The target is a leucine-rich repeat domain-containing protein from Bacillota.

Target sequence: MEETKREVLDVKDGNISKLNVSRGEDLAELYAQNNMLQELDLSANKKLKILECSGNPLRFIKAAAPGSDGMTLISLEAGRGGYVSLKLAPGVQQYNAEPDEGFEFDGWYDELGDRLCKDPVWNDTCGAGRTIVAWFRSK

Starting nanobody, numbered sequentially along the chain: EVQLVESGGGQVETGGSLRLSCQASGSTFSLYFMAWFRQRPGKEREFVATISSSGRSTTYGSSVKGRFTISRDNAKSTVYLQMNSLKPEDTAVYYCYAFEYLTKSWGQGTQVTVSS

Folding the sequences together gives this model.
């Protein structure tokens, strides 16, 4: 199908609440900034090199990201009180946390509840096959 | 906080299968990340598998990946561990674990014994 051959998809500044690109085998660049997405599953998009998804109320992002042993899957999740985004570019794997009104960012945690990073903008070079959670706390 | 009770442990031969269950009560189950840990004889407690509160993210210890599957049923407040292709080295007490941010809870454990 035509969508499976697309290498660049630019849907930024739309009013999109759902985006399904699971059939986009050749997708290399995705621009989805400033929409209404609550989730973004890019696990099937293994050729993805560029991702922009800021400006969305995202609570879950799964993507294939570069690792030392090739492409690995990473999951970003937001705990109660905020949102997350993921930026990918050559040499860039950046996690961003945005707290809701009345909340503040506490840290990035692994899937076992151990804190990995305290900065709301975190450039991760290790990204190997794990779930990373942004936790927020009430002010 | 959440209270956790494991079940489904027992004895099984090498190559067999077991399904563990962990029933949660008290707090809102759907807010918790759930995990399984195990403690083999003479060893420290080690990570087996975890599943995010939404069920969308799972992670496995390298020794069980491909053989064990974690899942959850939020309507029943239950997390499961399907254990296939069991080996004698899987013999351990298996513990259910739940956390939400800083709140952490452990179950009492259930024994799994895999005979050769």
């Amino acid at each position: 199908m035509e969508e499976t051959k697309r290498e660049v998809l630019d849907v930024k500044d739309g009013n999109i609440s759902k985006l399904n690109v699971s059939r986009g085998e050749d997708l290399a660049e995705l621009y989805a900034q400033n929409n209404m997405l609550q989730e973004l599953d890019l696990s099937a998009n293994k050729k993805l090199k560029i991702l922009e998804c800021s400006g969305n109320p995202l609570r879950f992002i799964k993507a294939a990201a570069p690792g030392s042993d090739g492409m690995t899957l990473i999951s970003l999740e937001a705990g109660r009180g905020g949102y997350v985004s993921l930026k990918l570019a050559p040499g860039v794997q950046q996690y961003n946390a945005e707290p809701d009104e009345g909340f503040e960012f506490d840290g990035w945690y692994d899937e076992l509840g151990d804190r990995l990073c305290k900065d709301p903008v975190w450039n991760d070079t290790c990204g190997a096959g794990r779930t990373i959670v942004a936790w927020f706390r009430s002010k | 906080e959440v209270q956790l009770v494991e079940s489904g442990g027992g004895q099984v031969e090498t190559g067999g299968s077991l399904r563990l269950s962990c029933q949660a009560s008290g707090s809102t189950f759907s807010l918790y990340f759930m995990a399984w840990f195990r403690q083999r004889p003479g060893k420290e407690r080690e990570f087996v598998a975890t599943i995010s509160s939404s069920g969308r993210s799972t992670t496995y210890g390298s020794s069980v990946k491909g053989r064990f599957t974690i899942s959850r049923d939020n309507a029943k407040s239950t997390v499961y561990l399907q254990m296939n292709s069991l080996k004698p080295e899987d013999t351990a007490v298996y513990y259910c674990y739940a956390f939400e941010y800083l709140t952490k809870s452990w179950g009492q454990g259930t024994q799994v014994t895999v005979s050769s």

All structures here, and all verdicts on whether a change helps or harms binding, are computed rather than measured.

## Round 1

Is the variant with L31S, R56L and F99Y predicted to be affinity-enhancing, affinity-reducing or neutral? Affinity-enhancing, and it becomes the parent sequence.

In CDR3, Tyr99 keeps phenylalanine's contacts with the target's Glu111, Leu112 and Gly113, and adds hydrogen bonds to Trp135 and the Asp110 backbone. In CDR2, Leu56 gives up arginine's salt bridge to target Glu39 but stays against Phe60, while Ser31 in CDR1 remains peripheral. The new hydroxyl at 99 plausibly helps, though the changes are not tested separately.

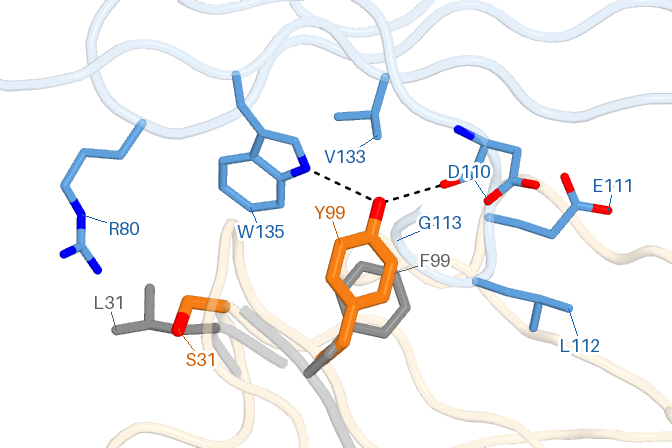
F99Y and L31S near target Arg80, Asp110 and Trp135, with old side chains gray, new ones orange and target residues blue. Only one of the repeated predictions is pictured each time, with dashes for its possible hydrogen bonds; the description keeps to bonds found in a majority of the models.

## Round 2

Do T50F, S52A and Y97K loosen or tighten the binder's predicted grip? They loosen it greatly.

In CDR2, Ala52 lacks the hydroxyl that bonded to the target's Glu77, and Phe50 trades contact with Leu112 for Thr131. In CDR3, Lys97 keeps a hydrogen bond to the target's Leu112 backbone but loses tyrosine's packing against that residue. Both polar and nonpolar losses may contribute.

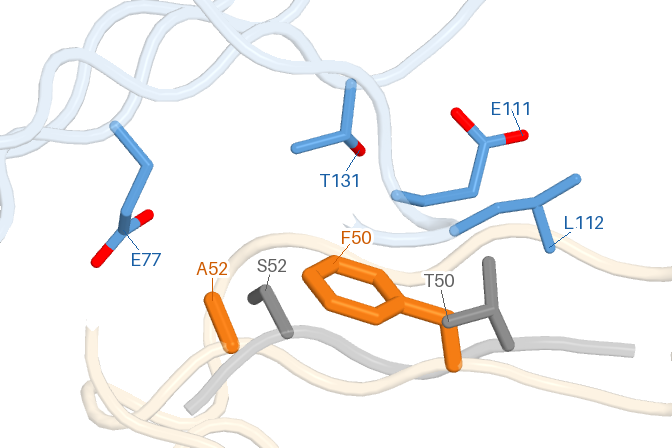
T50F and S52A beside target Glu77, Glu111, Leu112 and Thr131.

## Round 3

Do T50V and Y97F weaken or strengthen the modelled association? They weaken it sharply.

Each removes a hydroxyl. Val50 preserves threonine's contacts, but Phe97 loses the bond to the target's Leu112 backbone and only grazes that residue. The binder's Ser57 also loses its bonds to target Ser75 and Glu77, so even conservative changes can have effects elsewhere.

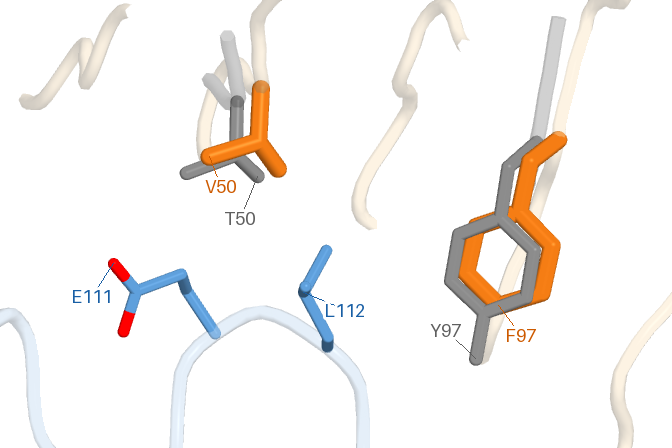
T50V and Y97F beside target Glu111 and Leu112.

## Round 4

Do F33R and S57N strengthen or weaken the predicted complex? They weaken it considerably.

Arg33 in CDR1 gains a salt bridge to the target's Glu77 but abandons the ring's contacts with Val133 and Trp135. Asn57 in CDR2 bonds to target Thr131 in place of Ser75 and Glu77. A charge pair apparently cannot repay the lost nonpolar cover and hydrogen bonds.

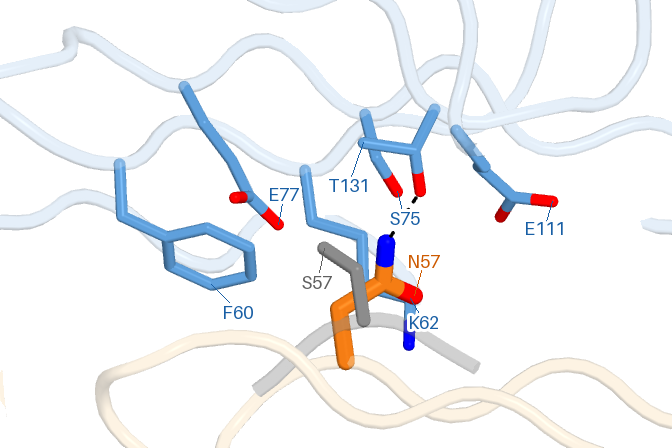
S57N among target Phe60, Ser75, Glu77 and Thr131.

## Round 5

Would S57P with K104D make a stronger or weaker candidate? Far weaker, the prediction suggests, and the binder cannot be placed reliably.

We can reason only from the parent sequence. Proline removes Ser57's bonding hydroxyl and constrains CDR2, while aspartate reverses the charge of a CDR3 lysine lying against target Gly113, in an acidic loop. Either could be costly.

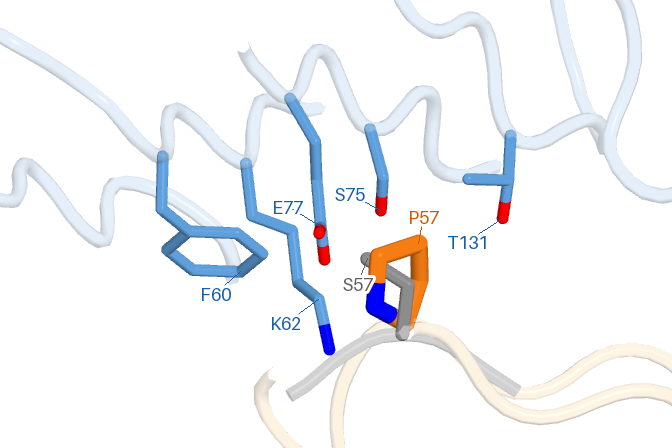
S57P laid onto the parent's pose, near target Ser75, Glu77 and Thr131.

## Round 6

How should we classify S54T, Y97L and Y99L for predicted affinity? As strongly affinity-reducing.

Thr54 in CDR2 loses serine's bond to the target's Glu77. Leu97 makes no lasting contact, and Leu99 retains only target Leu112, without tyrosine's hydrogen bonds. Hydrophobicity alone seems insufficient along this loop, where the tyrosines offer both a broad ring and a polar tip.

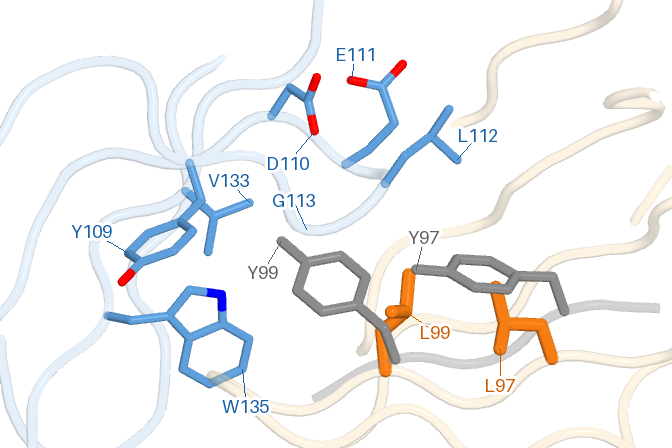
Y99L and Y97L beside target Asp110, Leu112 and Trp135.

## Round 7

Can you tell whether A35H, S54G and Y97D relax or firm up the predicted grip? They relax it drastically, leaving no dependable binding geometry.

Histidine adds bulk where CDR1's Ala35 just reaches target Leu112. Glycine removes Ser54's bond to target Glu77, and Asp97 swaps a ring for a negative charge near the acidic loop. The blame cannot be apportioned.

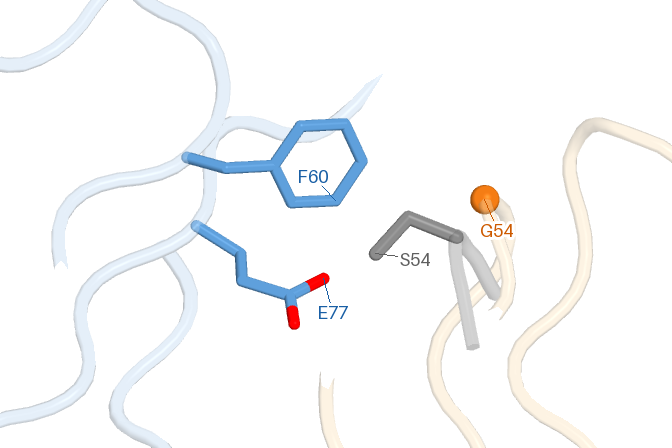
S54G near target Phe60 and Glu77.

## Round 8

Is the computed association weaker or stronger with S31T, A35P and L56W? Much weaker.

Trp56 keeps leucine's contact with the target's Phe60, reaches Asp41 and hydrogen-bonds to Glu39, while Thr31 and Pro35 make only glancing contact. However, the binder's Ser54 and Ser57 both let go of target Glu77. The large ring may displace CDR2, or the proline may distort its strand.

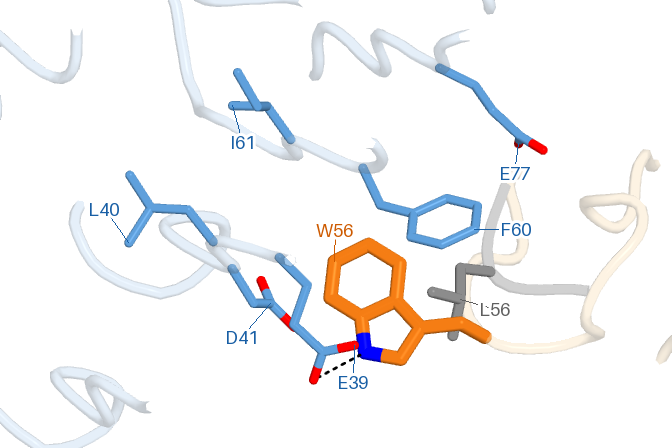
L56W beside target Glu39, Asp41, Phe60 and Glu77.

## Round 9

Do F33W, Y99F and E100R reinforce or undermine the modelled complex? They undermine it severely, and its arrangement becomes uncertain.

Trp33 enlarges the ring facing the target's Val133, and Phe99 gives up the bonding hydroxyl. In CDR3, Glu100 forms a salt bridge with target Arg80 in the parent sequence, so arginine there could turn attraction into repulsion.

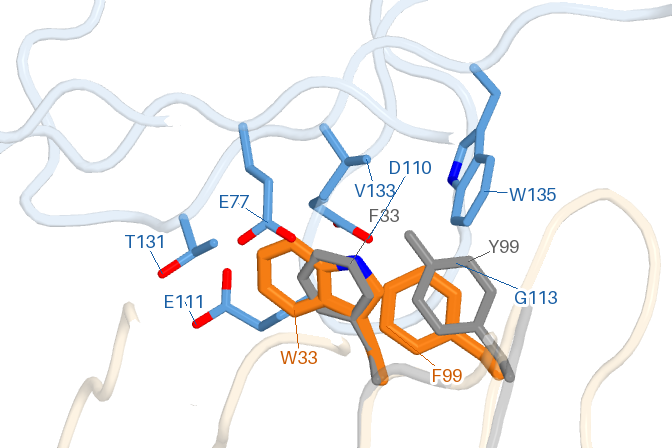
Y99F and F33W near target Glu77, Asp110, Val133 and Trp135.

## Round 10

Is the variant with F33W and S53G a stronger or weaker candidate? Stronger, by prediction, and it is the new parent sequence.

Trp33 keeps the target's Glu77, Glu111 and Val133, and exchanges Trp135 for Thr131. Gly53, like serine, only brushes target Glu77, but the neighbouring Ser54 gains a backbone bond to it as Ser57 loses its own. Glycine may let CDR2 settle around the larger ring. Evidently, tryptophan's presence in round 9 was no reason to dismiss it.

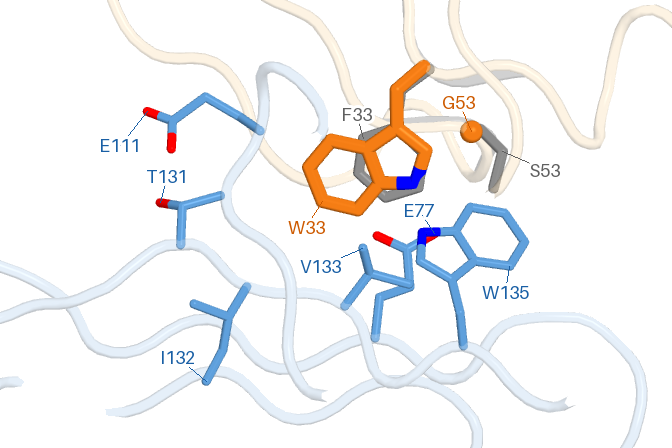
F33W and S53G beside target Glu77, Thr131, Val133 and Trp135.

## Round 11

Are S52D, S54E and Y101H expected to enhance affinity, reduce it or leave it alone? To reduce it greatly, with no trustworthy placement of the binder.

Both serines bond to the target's Glu77, which would probably repel acidic replacements. Histidine also shortens CDR3's Tyr101, which bonds to target Asp106 and rests against Tyr109, Trp135 and Arg137.

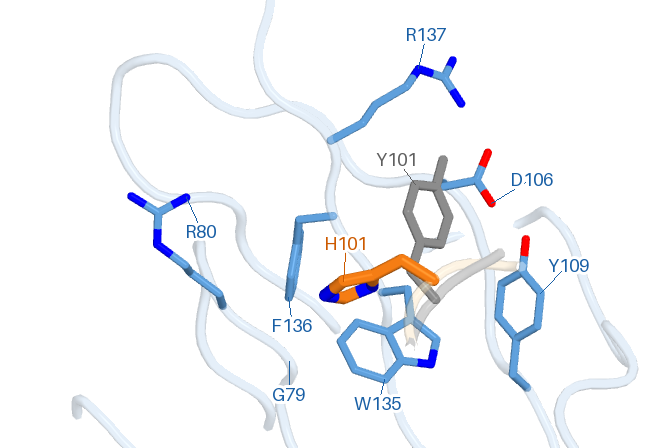
Y101H laid onto the parent's pose, near target Asp106, Trp135 and Arg137.

## Round 12

What do T28D, S57T and T58K do to the predicted grip? They strengthen it, and all three pass into the parent sequence.

Asp28 gives a previously unengaged CDR1 position a salt bridge to the target's Arg80. Thr57 keeps a hydroxyl and bonds to target Glu77 instead of Ser75. Lys58, like the threonine before it, has no persistent contact. The new charge pair and the redirected bond are both plausible contributors.

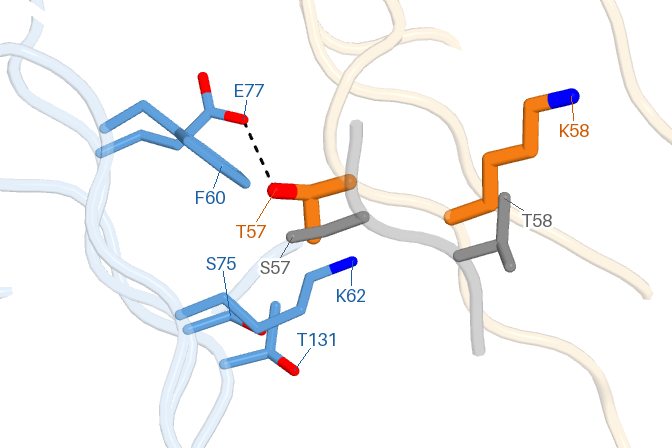
S57T and T58K near target Phe60, Ser75 and Glu77.

## Round 13

Do D28H, Y99M and L102K weaken or strengthen the modelled association? They weaken it.

His28 loses the salt bridge to the target's Arg80. Met99 still meets target Gly113 and Trp135, but loses tyrosine's hydrogen bonds and its contacts with Glu111 and Leu112. Lys102 in CDR3, like leucine, merely skims target Tyr109, so the other two changes are likelier causes.

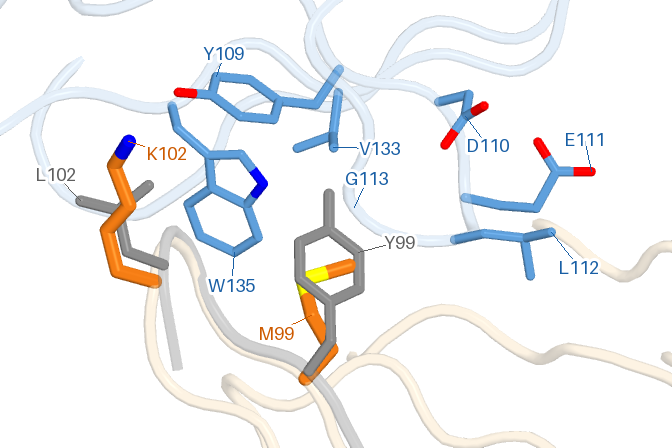
Y99M and L102K near target Tyr109, Gly113 and Trp135.

## Round 14

Is the predicted complex strengthened or weakened by S52Q, L56F and Y99F? Heavily weakened, with no well-defined docking.

Glutamine may be too long for Ser52's place beside target Glu77, and Phe56 adds bulk by target Glu39 and Phe60. Phe99 forfeits the hydroxyl, but the starting design docks with that residue, so it is unlikely to be the whole explanation.

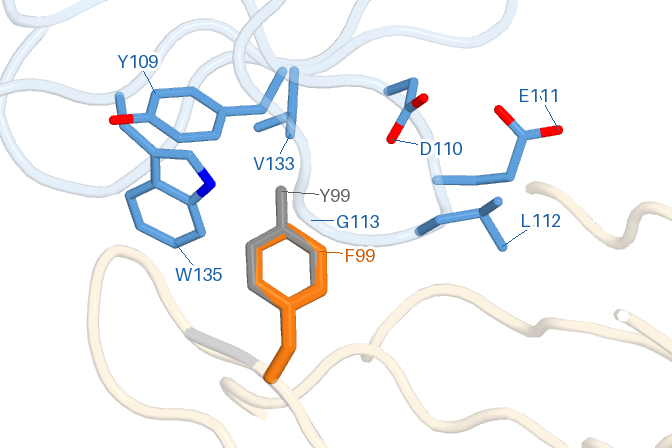
Y99F beside target Asp110, Leu112 and Trp135.

## Round 15

Would S31R and L56P give a stronger or weaker candidate? Weaker, the modelling suggests.

Ser31 hydrogen-bonds to the target's Arg80 in the current parent sequence, whereas Arg31 brings a like charge close to it. Pro56 keeps target Phe60 but loses Glu39. Repulsion and reduced contact could both matter.

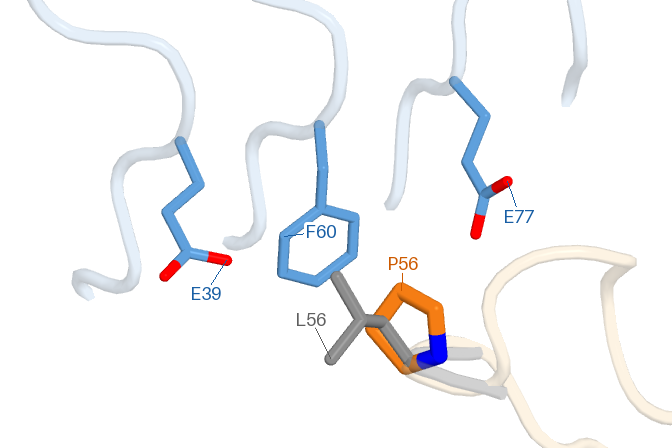
L56P beside target Glu39, Phe60 and Glu77.

## Round 16

Where do T59D and Y101K fall in predicted affinity: enhancing, reducing or neutral? Strongly reducing, and the binder's position is unresolved.

Asp59 puts a charge where CDR2's threonine rests on the target's Thr131. Lys101 could in principle pair with target Asp106, but it removes the ring lying against Trp135 and brings positive charge toward Arg137.

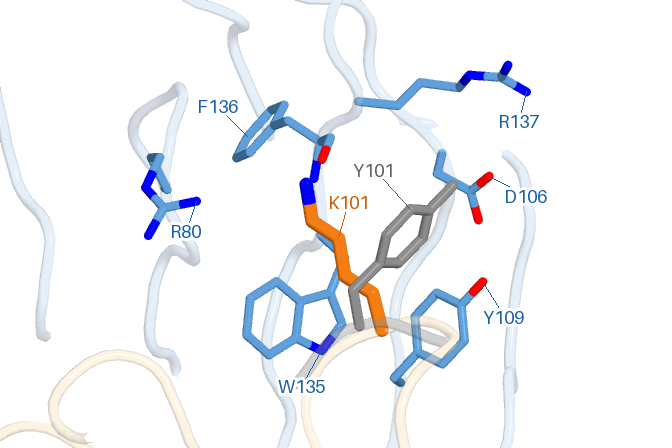
Y101K laid onto the parent's pose, near target Asp106, Trp135 and Arg137.

## What the target wants

The best design comes from round 12 and carries T28D, L31S, F33W, S53G, R56L, S57T, T58K and F99Y. It is predicted to bind far better than the start, with a confidently modelled interface.

Final sequence: EVQLVESGGGQVETGGSLRLSCQASGSDFSSYWMAWFRQRPGKEREFVATISGSGLTKTYGSSVKGRFTISRDNAKSTVYLQMNSLKPEDTAVYYCYAYEYLTKSWGQGTQVTVSS

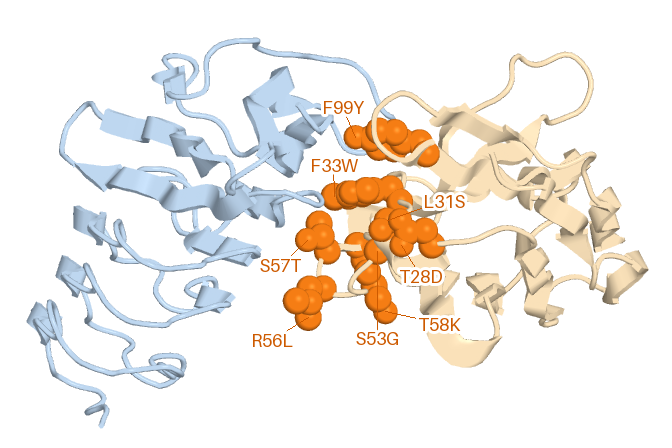
The final complex, with the target pale blue, the binder pale orange and side chains that differ from the start as orange spheres.

Because changes come in groups, the preferences at single positions are inferences. The predictions favor tyrosines at binder positions 97, 99 and 101, combining ring contact with hydrogen bonds: Tyr97 at the target's Leu112, Tyr99 between the Asp110 loop and Trp135, and Tyr101 at Asp106 and Trp135. The binder's framework residues Phe37 and Phe47 also cover target Leu112, while its Thr50 meets Glu111 and its Lys104 pairs with Asp114.

Around the target's Glu77, they favor small hydroxyl side chains from the binder's Ser52, Ser54 and Thr57. Nearby, an aromatic ring at binder position 33, here tryptophan alongside Gly53, covers target Val133, and a medium-sized leucine at 56 suits target Phe60. The target's Arg80 is well served by the binder's acidic Asp28 and small, polar Ser31.

The predictions disfavor like charges facing target Glu77 or Arg80, prolines at binder positions 35, 56 and 57, added bulk at 50, 52 or 56, and replacement of the three interface tyrosines.